The target is a CARD domain-containing protein from Branchiostoma.

Target sequence: MAESAELDETVVWSRDCLRRHRVRILDNMNDVTVRQVLDRLAERMSDEERERILCDGQVGVTTNDRIRNLLDTLPTKGQRTIDAFKRALWDCDCRFLVTEIDQIERQRES

Starting minibinder sequence: SKIEKFIKKVEKLLKKKGMDKLLKEFKKDVKKLRKKKDSKDARIKIYSKVYELSEENGLDFSEVINSAV

Backbone model:
């Protein structure tokens, strides 16, 4: 029986880490994931910030636009919010993405 | 074709490890996921499936995942 993996909190995602992996994150989030991640960040983002990220009242907004808005907002919110974003990805079927980014970041620091 | 190369590498690894039942199930799951027309969603689900297989069976797909994602 495979053991449950746990999120590796010893690998900290800095603002630079998010910048390095921007395209990787864009390519591996869909609309469901963006909304689920934002739901899990509800305590750390105002309703106005959530509305600005999602732009649900605007025509022609793409999923990539929403992901870009989220990635632009995260560095302005401080490290605790970035930590929560990593945790949210882990909980939202993006464990493969978190695992890959962590592996790359570990290699950079060794 | 990047996703096709990834799928082939995963199948090769499963075959090398003698996991014929998992290989058969993976091929079925991939075929089903690729019938869905959204290529990005299918790709994400395939990567997530491979991660789950790795965790459930103690397999190390990190090199294959790193090259694809």
């Amino acid at each position: 029986m495979a053991e449950s993996a746990e999120l590796d909190e010893t690998v900290v995602w800095s603002r630079d880490c998010l910048r390095r992996h921007r395209v990787r994150i864009l390519d591996n989030m869909n609309d469901v994931t963006v909304r689920q991640v934002l739901d899990r960040l509800a305590e750390r983002m105002s309703d106005e910030e959530r509305e600005r990220i999602l732009c649900d009242g605007q025509v022609g907004v793409t999923t990539n636009d929403r992901i870009r808005n989220l990635l632009d907002t995260l560095p302005t919110k401080g490290q605790r919010t970035i930590d929560a974003f990593k945790r949210a990805l882990w909980d939202c079927d993006c464990r493969f993405l978190v695992t890959e980014i962590d592996q790359i970041e570990r290699q950079r620091e060794s | 074709s990047k996703i096709e190369k990834f799928i082939k590498k995963v199948e090769k690894l499963l075959k090398k490890k003698g996991m014929d039942k998992l290989l058969k199930e993976f091929k079925k799951d991939v075929k089903k996921l690729r019938k869905k027309k959204d290529s990005k969603d299918a790709r994400i689900k395939i990567y997530s499936k491979v991660y789950e297989l790795s965790e459930e069976n103690g397999l190390d797909f990190s090199e294959v995942i790193n090259s694809a994602v």

All complexes described here are modeled, and the binding outcomes drawn from them are predictions, not measurements.

## Candidate 1

The binder receives D41L and S62D. In helix 3, D41 hydrogen-bonds to target N30, while S62 in helix 4 only grazes target Q103. Predicted affinity is far lower than for the starting design, which remains the incumbent. The candidate cannot be placed reliably on the target. Losing a polar group at 41 or adding an acid at 62 could be responsible.

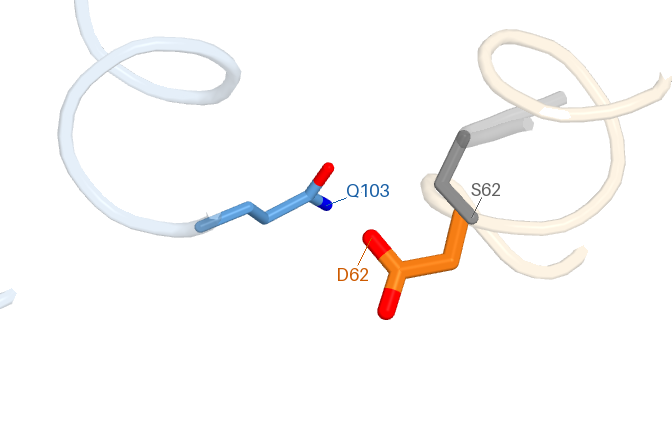
S62D near target Q103, with the candidate overlaid on the earlier pose, the old side chain in gray, the new one in orange and the target in blue. Each close-up shows one of several predicted models, with close polar atoms joined by dashes; a bond that most other predictions lack is treated as absent in the text.

## Candidate 2

Y51H changes a helix 3 tyrosine resting on target R95 and F96, and S62I replaces the serine near target Q103. The candidate ranks about level with the incumbent and is not adopted. H51 keeps both contacts and hydrogen-bonds to target T99, while I62 lies against target T99 and Q103. The mutations may each be neutral, or they may offset one another.

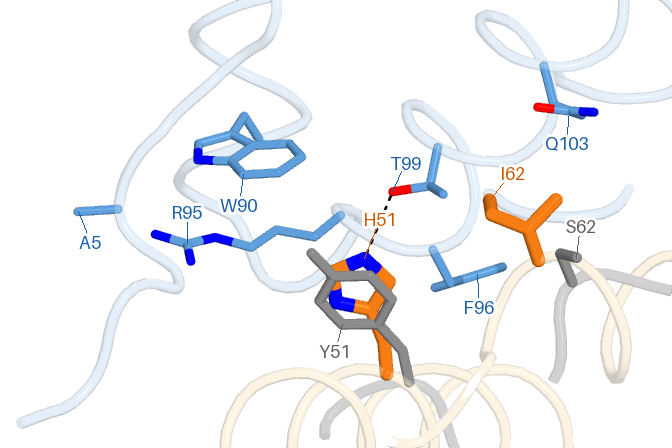
Y51H and S62I with target R95, F96, T99 and Q103.

## Candidate 3

Y51F removes the hydroxyl from the ring contacting target R95 and F96, and N66D alters a loop residue hydrogen-bonded to target Q103. The pair is predicted to bind worse and is dropped. No dependable binding geometry emerges, so contacts cannot show whether the missing hydroxyl or the added charge matters.

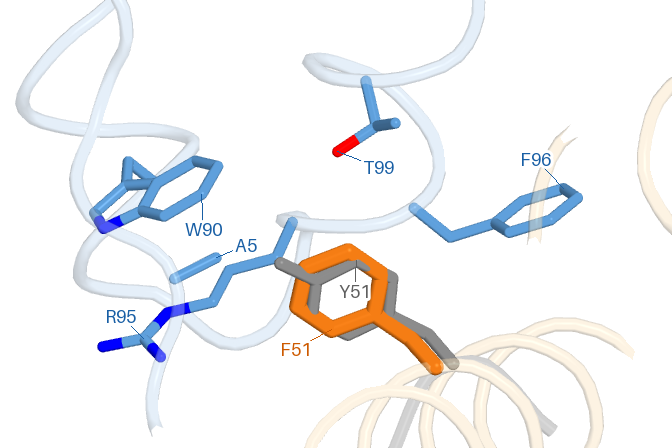
Y51F with target W90, R95, F96 and T99.

## Candidate 4

Y47K replaces a helix 3 ring lying against target F96, and F61Y modifies a helix 4 residue with no consistent target contact. Predicted affinity is higher, and this becomes the incumbent. K47 retains the contact with F96 and forms a salt bridge to target E100. Y61 rests on target F96 and T99 and hydrogen-bonds to E100. Both pair a nonpolar body with a polar tip, which plausibly suits neighboring aromatic and acidic residues. This apparently outweighs the loss of binder R43's bond to the target D27 backbone and of binder V69's contact with E100.

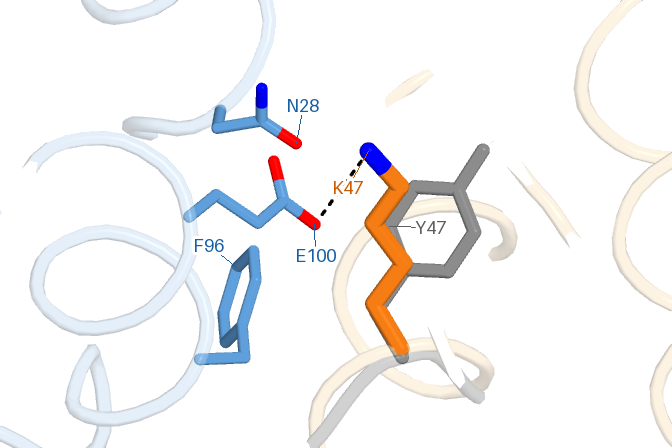
Y47K with target N28, F96 and E100.

## Candidate 5

I44T and Y51A shrink two helix 3 side chains. I44 nestles among target N28, M29, N30 and F96, and Y51 covers target R95 and F96. The predicted effect is strongly negative, and the incumbent stays. The model finds no convincing placement, possibly because too much nonpolar surface is withdrawn from around F96, although neither mutation can be singled out.

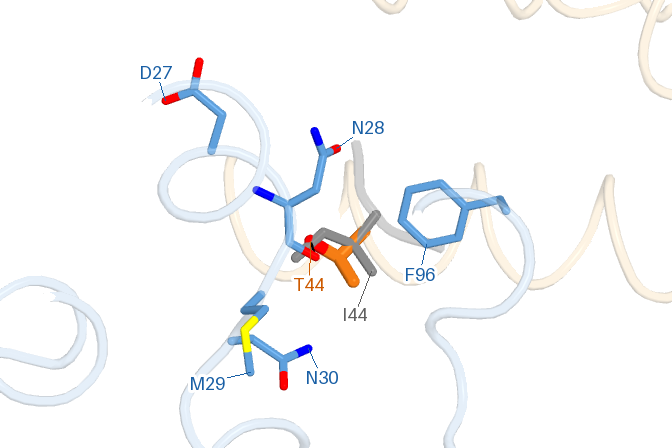
I44T with target N28, M29, N30 and F96.

## Candidate 6

D41H changes the hydrogen-bond partner of target N30, and Y61S removes the ring engaging target F96, T99 and E100. The candidate ranks lower and is set aside. H41 leans on N30, but S61 scarcely reaches T99, and binder K47 and I65 lose their salt bridge and packing, respectively, with E100. Thinner coverage of this patch is a likely cause, though H41 may contribute.

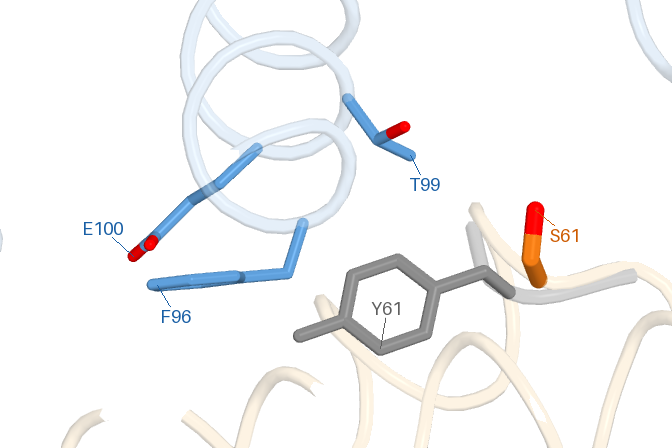
Y61S with target F96, T99 and E100.

## Candidate 7

K40T is combined with I65R. In helix 3, K40 hydrogen-bonds to target N64 and the backbone of target L26 and M29, and lies along target D27. In helix 4, I65 contacts target E100 and Q103. The mutations are predicted to impair binding severely, and neither is kept. T40 only brushes D27 and M29, while R65 forms a salt bridge with E100 but approaches the like-charged target R24. Both the lost hydrogen-bond network and repulsion are plausible costs.

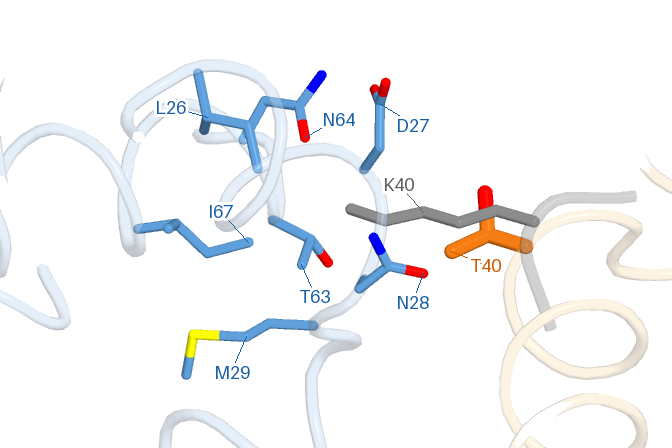
K40T with target L26, D27, M29 and N64.

## Candidate 8

E55Q and S62H alter two lightly engaged residues: E55 in helix 3 skims target S4 and A5, and S62 skims target T99, Q103 and R106. Predicted affinity is essentially unchanged, so the incumbent stands. Q55 remains peripheral. H62 settles against T99 and Q103, but binder I65 loses its packing with target E100, perhaps canceling any gain.

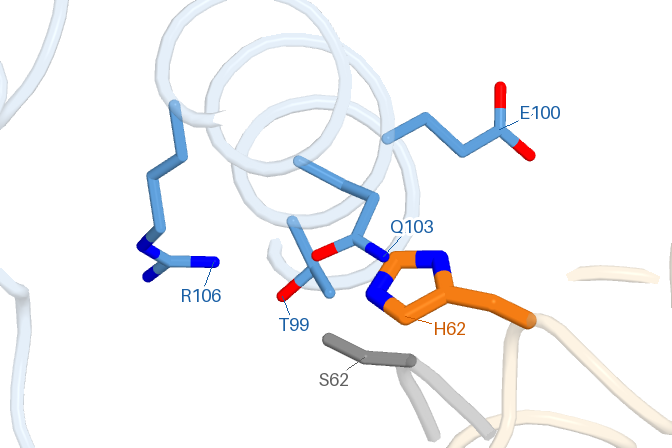
S62H with target T99, E100, Q103 and R106.

## Candidate 9

Y51E puts an acid in place of the ring on target R95 and F96, and S62T enlarges the serine near target T99, Q103 and R106. This candidate is predicted to bind worse and is discarded. E51 still contacts R95 and F96 but forms no salt bridge, and T62 meets Q103. A carboxylate is probably a poorer neighbor for F96 than a tyrosine ring, though its effect is not isolated.

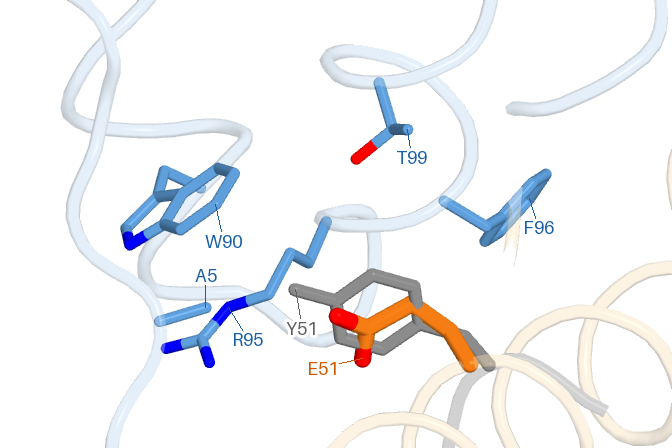
Y51E with target W90, R95, F96 and T99.

## Candidate 10

S62I is now made alone, replacing the serine that grazes target T99, Q103 and R106. The predicted effect is positive, and the mutation is carried forward. I62 fits against T99 and Q103, and binder Y51 also reaches T99. Binder K47 trades its salt bridge with target E100 for a hydrogen bond to target N28, and binder E52 nears the like-charged target D93. Fuller packing probably supplies the gain, which suggests that Y51H may have masked it in candidate 2, although the parent design also differs.

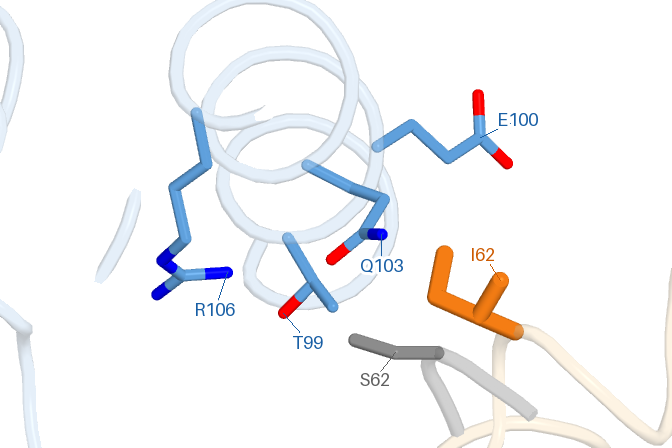
S62I with target T99, E100, Q103 and R106.

## Candidate 11

K36D reverses the charge of a loop residue without lasting target contact, and D41N neutralizes an aspartate that by now only brushes target N30. Together they are predicted to improve binding, and both enter the incumbent. Neither residue gains contacts, but binder R43 regains its bond to the target D27 backbone and binder K47 its salt bridge to target E100. The benefit may be indirect and cannot be assigned to either mutation.

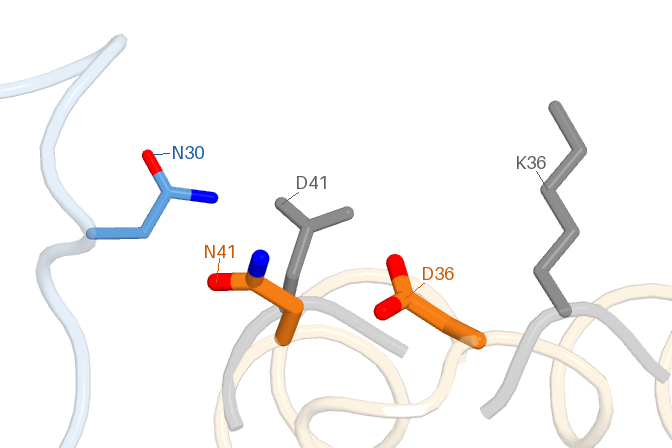
D41N and K36D with target N30.

## Candidate 12

I65V trims the helix 4 side chain that rests against target E100. The predicted effect is neutral, and the incumbent keeps I65. V65 makes no persistent target contact, which suggests that this packing contributes little.

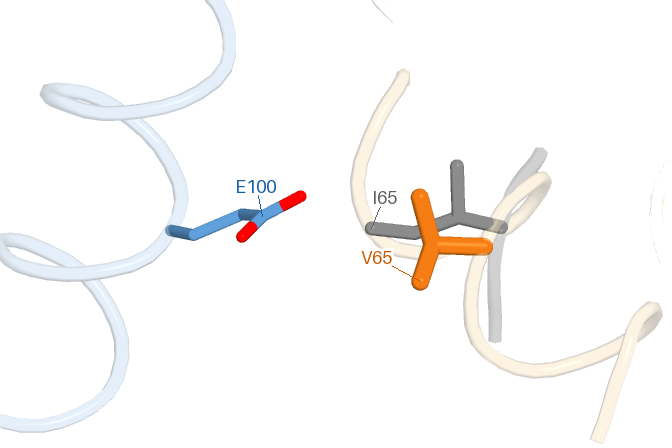
I65V with target E100.

## Candidate 13

I62E introduces an acid where isoleucine lies against target T99 and Q103. Predicted affinity is much lower, and I62 is retained. E62 touches both residues and even adds a salt bridge to target R106, so the contacts alone do not explain the result. Stripping water from a partly buried carboxylate may cost more than the ion pair returns.

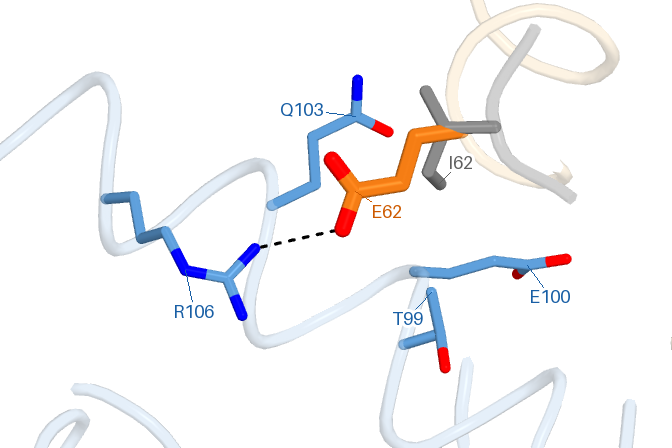
I62E with target T99, E100, Q103 and R106.

## Candidate 14

N41D restores aspartate at a position in light contact with target N30, and A68T changes a loop residue with no stable target partner. The candidate ranks lower, leaving the incumbent in place. D41 hydrogen-bonds to N30, but binder R43 loses its bond to target D27 and binder K47 its salt bridge to target E100. This mirrors candidate 11 and hints that asparagine supports those interactions, although A68T may also matter.

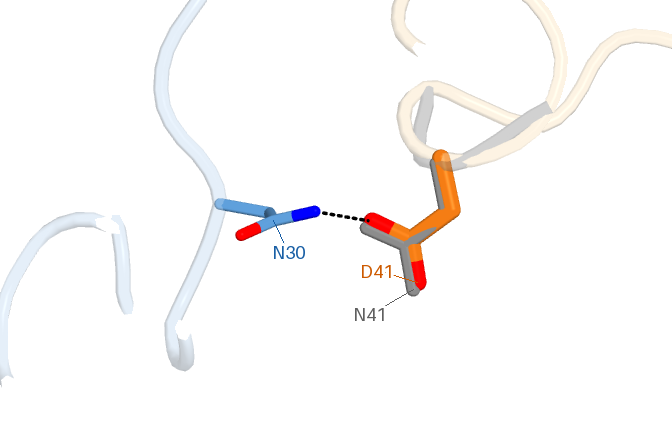
N41D with target N30.

## Candidate 15

K47Y and I62S restore two starting residues. K47 engages target N28, F96 and E100, and I62 covers target T99 and Q103. The pair is predicted to bind far worse and is not kept. Y47 holds only F96, S62 hydrogen-bonds to Q103, and binder Y61 loses its grip on E100. The drop likely reflects some combination of lost polar contacts and reduced packing.

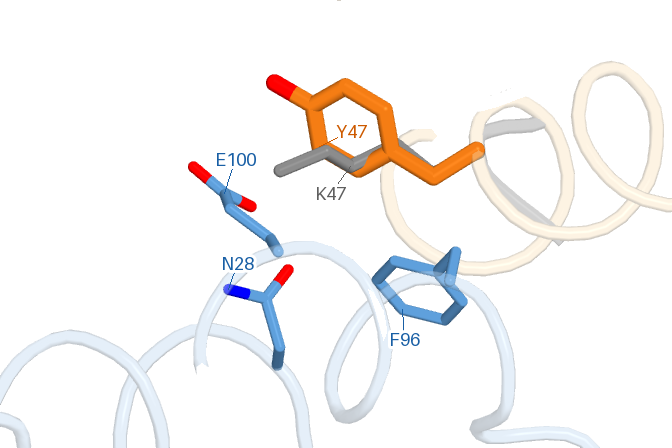
K47Y with target N28, F96 and E100.

## Candidate 16

Y61T replaces the tyrosine spanning target F96, T99 and E100, and I62E replaces its neighbor on target T99 and Q103. The candidate ranks far lower, and the incumbent is unchanged. T61 no longer holds the target, binder K47 loses its salt bridge to E100, and binder Y51 leaves T99. E62 again pairs with target R106. Because I62E alone carries a large predicted penalty, the share due to Y61T is uncertain.

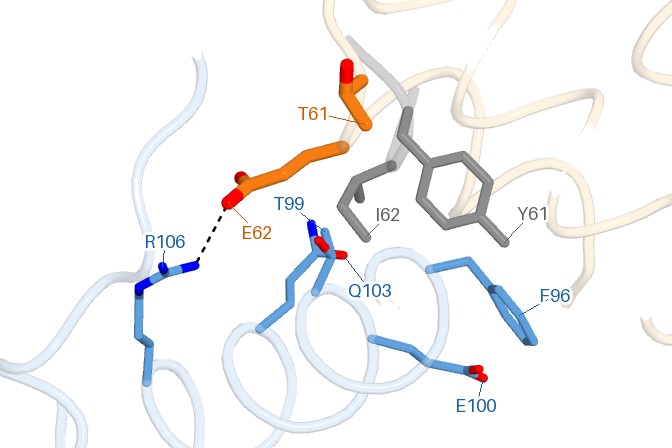
I62E and Y61T with target F96, T99, E100, Q103 and R106.

## Final design and target preferences

The best design is candidate 11, which carries K36D, D41N, Y47K, F61Y and S62I. It ranks far higher than the starting design, and its interface is predicted with confidence.

Final sequence: SKIEKFIKKVEKLLKKKGMDKLLKEFKKDVKKLRKDKDSKNARIKIKSKVYELSEENGLDYIEVINSAV

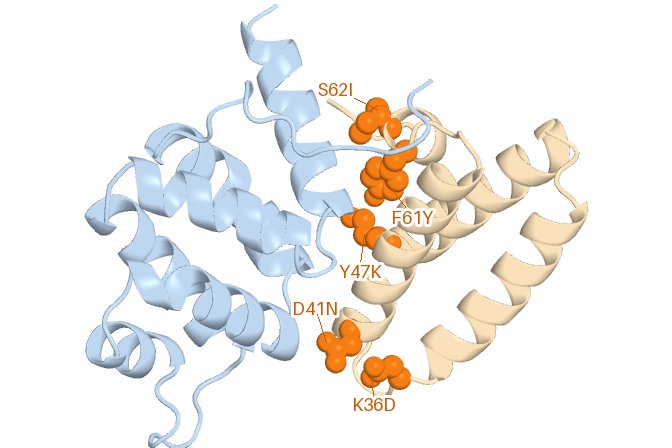
The whole final complex, with the target in pale blue, the binder in pale orange and side chains that differ from the start as orange spheres.

The predictions favor a binder that surrounds target F96 and T99 with nonpolar surface and offers polar partners to target E100 and the L26–N30 stretch. On binder helix 3, this means a long hydrogen-bond donor at 40 (lysine), a hydrophobic residue at 44 (isoleucine), lysine at 47 to span target N28, F96 and E100, and tyrosine at 51. Asparagine appears preferable to aspartate at binder position 41, and accompanies binder R43's bond to the target backbone. On helix 4, the predictions favor tyrosine at 61, for both packing and hydrogen bonding, and isoleucine at 62. Of these preferences, only that at 62 rests on single mutations. Position 65 tolerates the smaller valine.

The predictions disfavor an acid at binder position 62, even when it forms a salt bridge. Paired mutations also argue against short side chains at 40, 44, 51 and 61, an acid at 51, and arginine at 65 near target R24.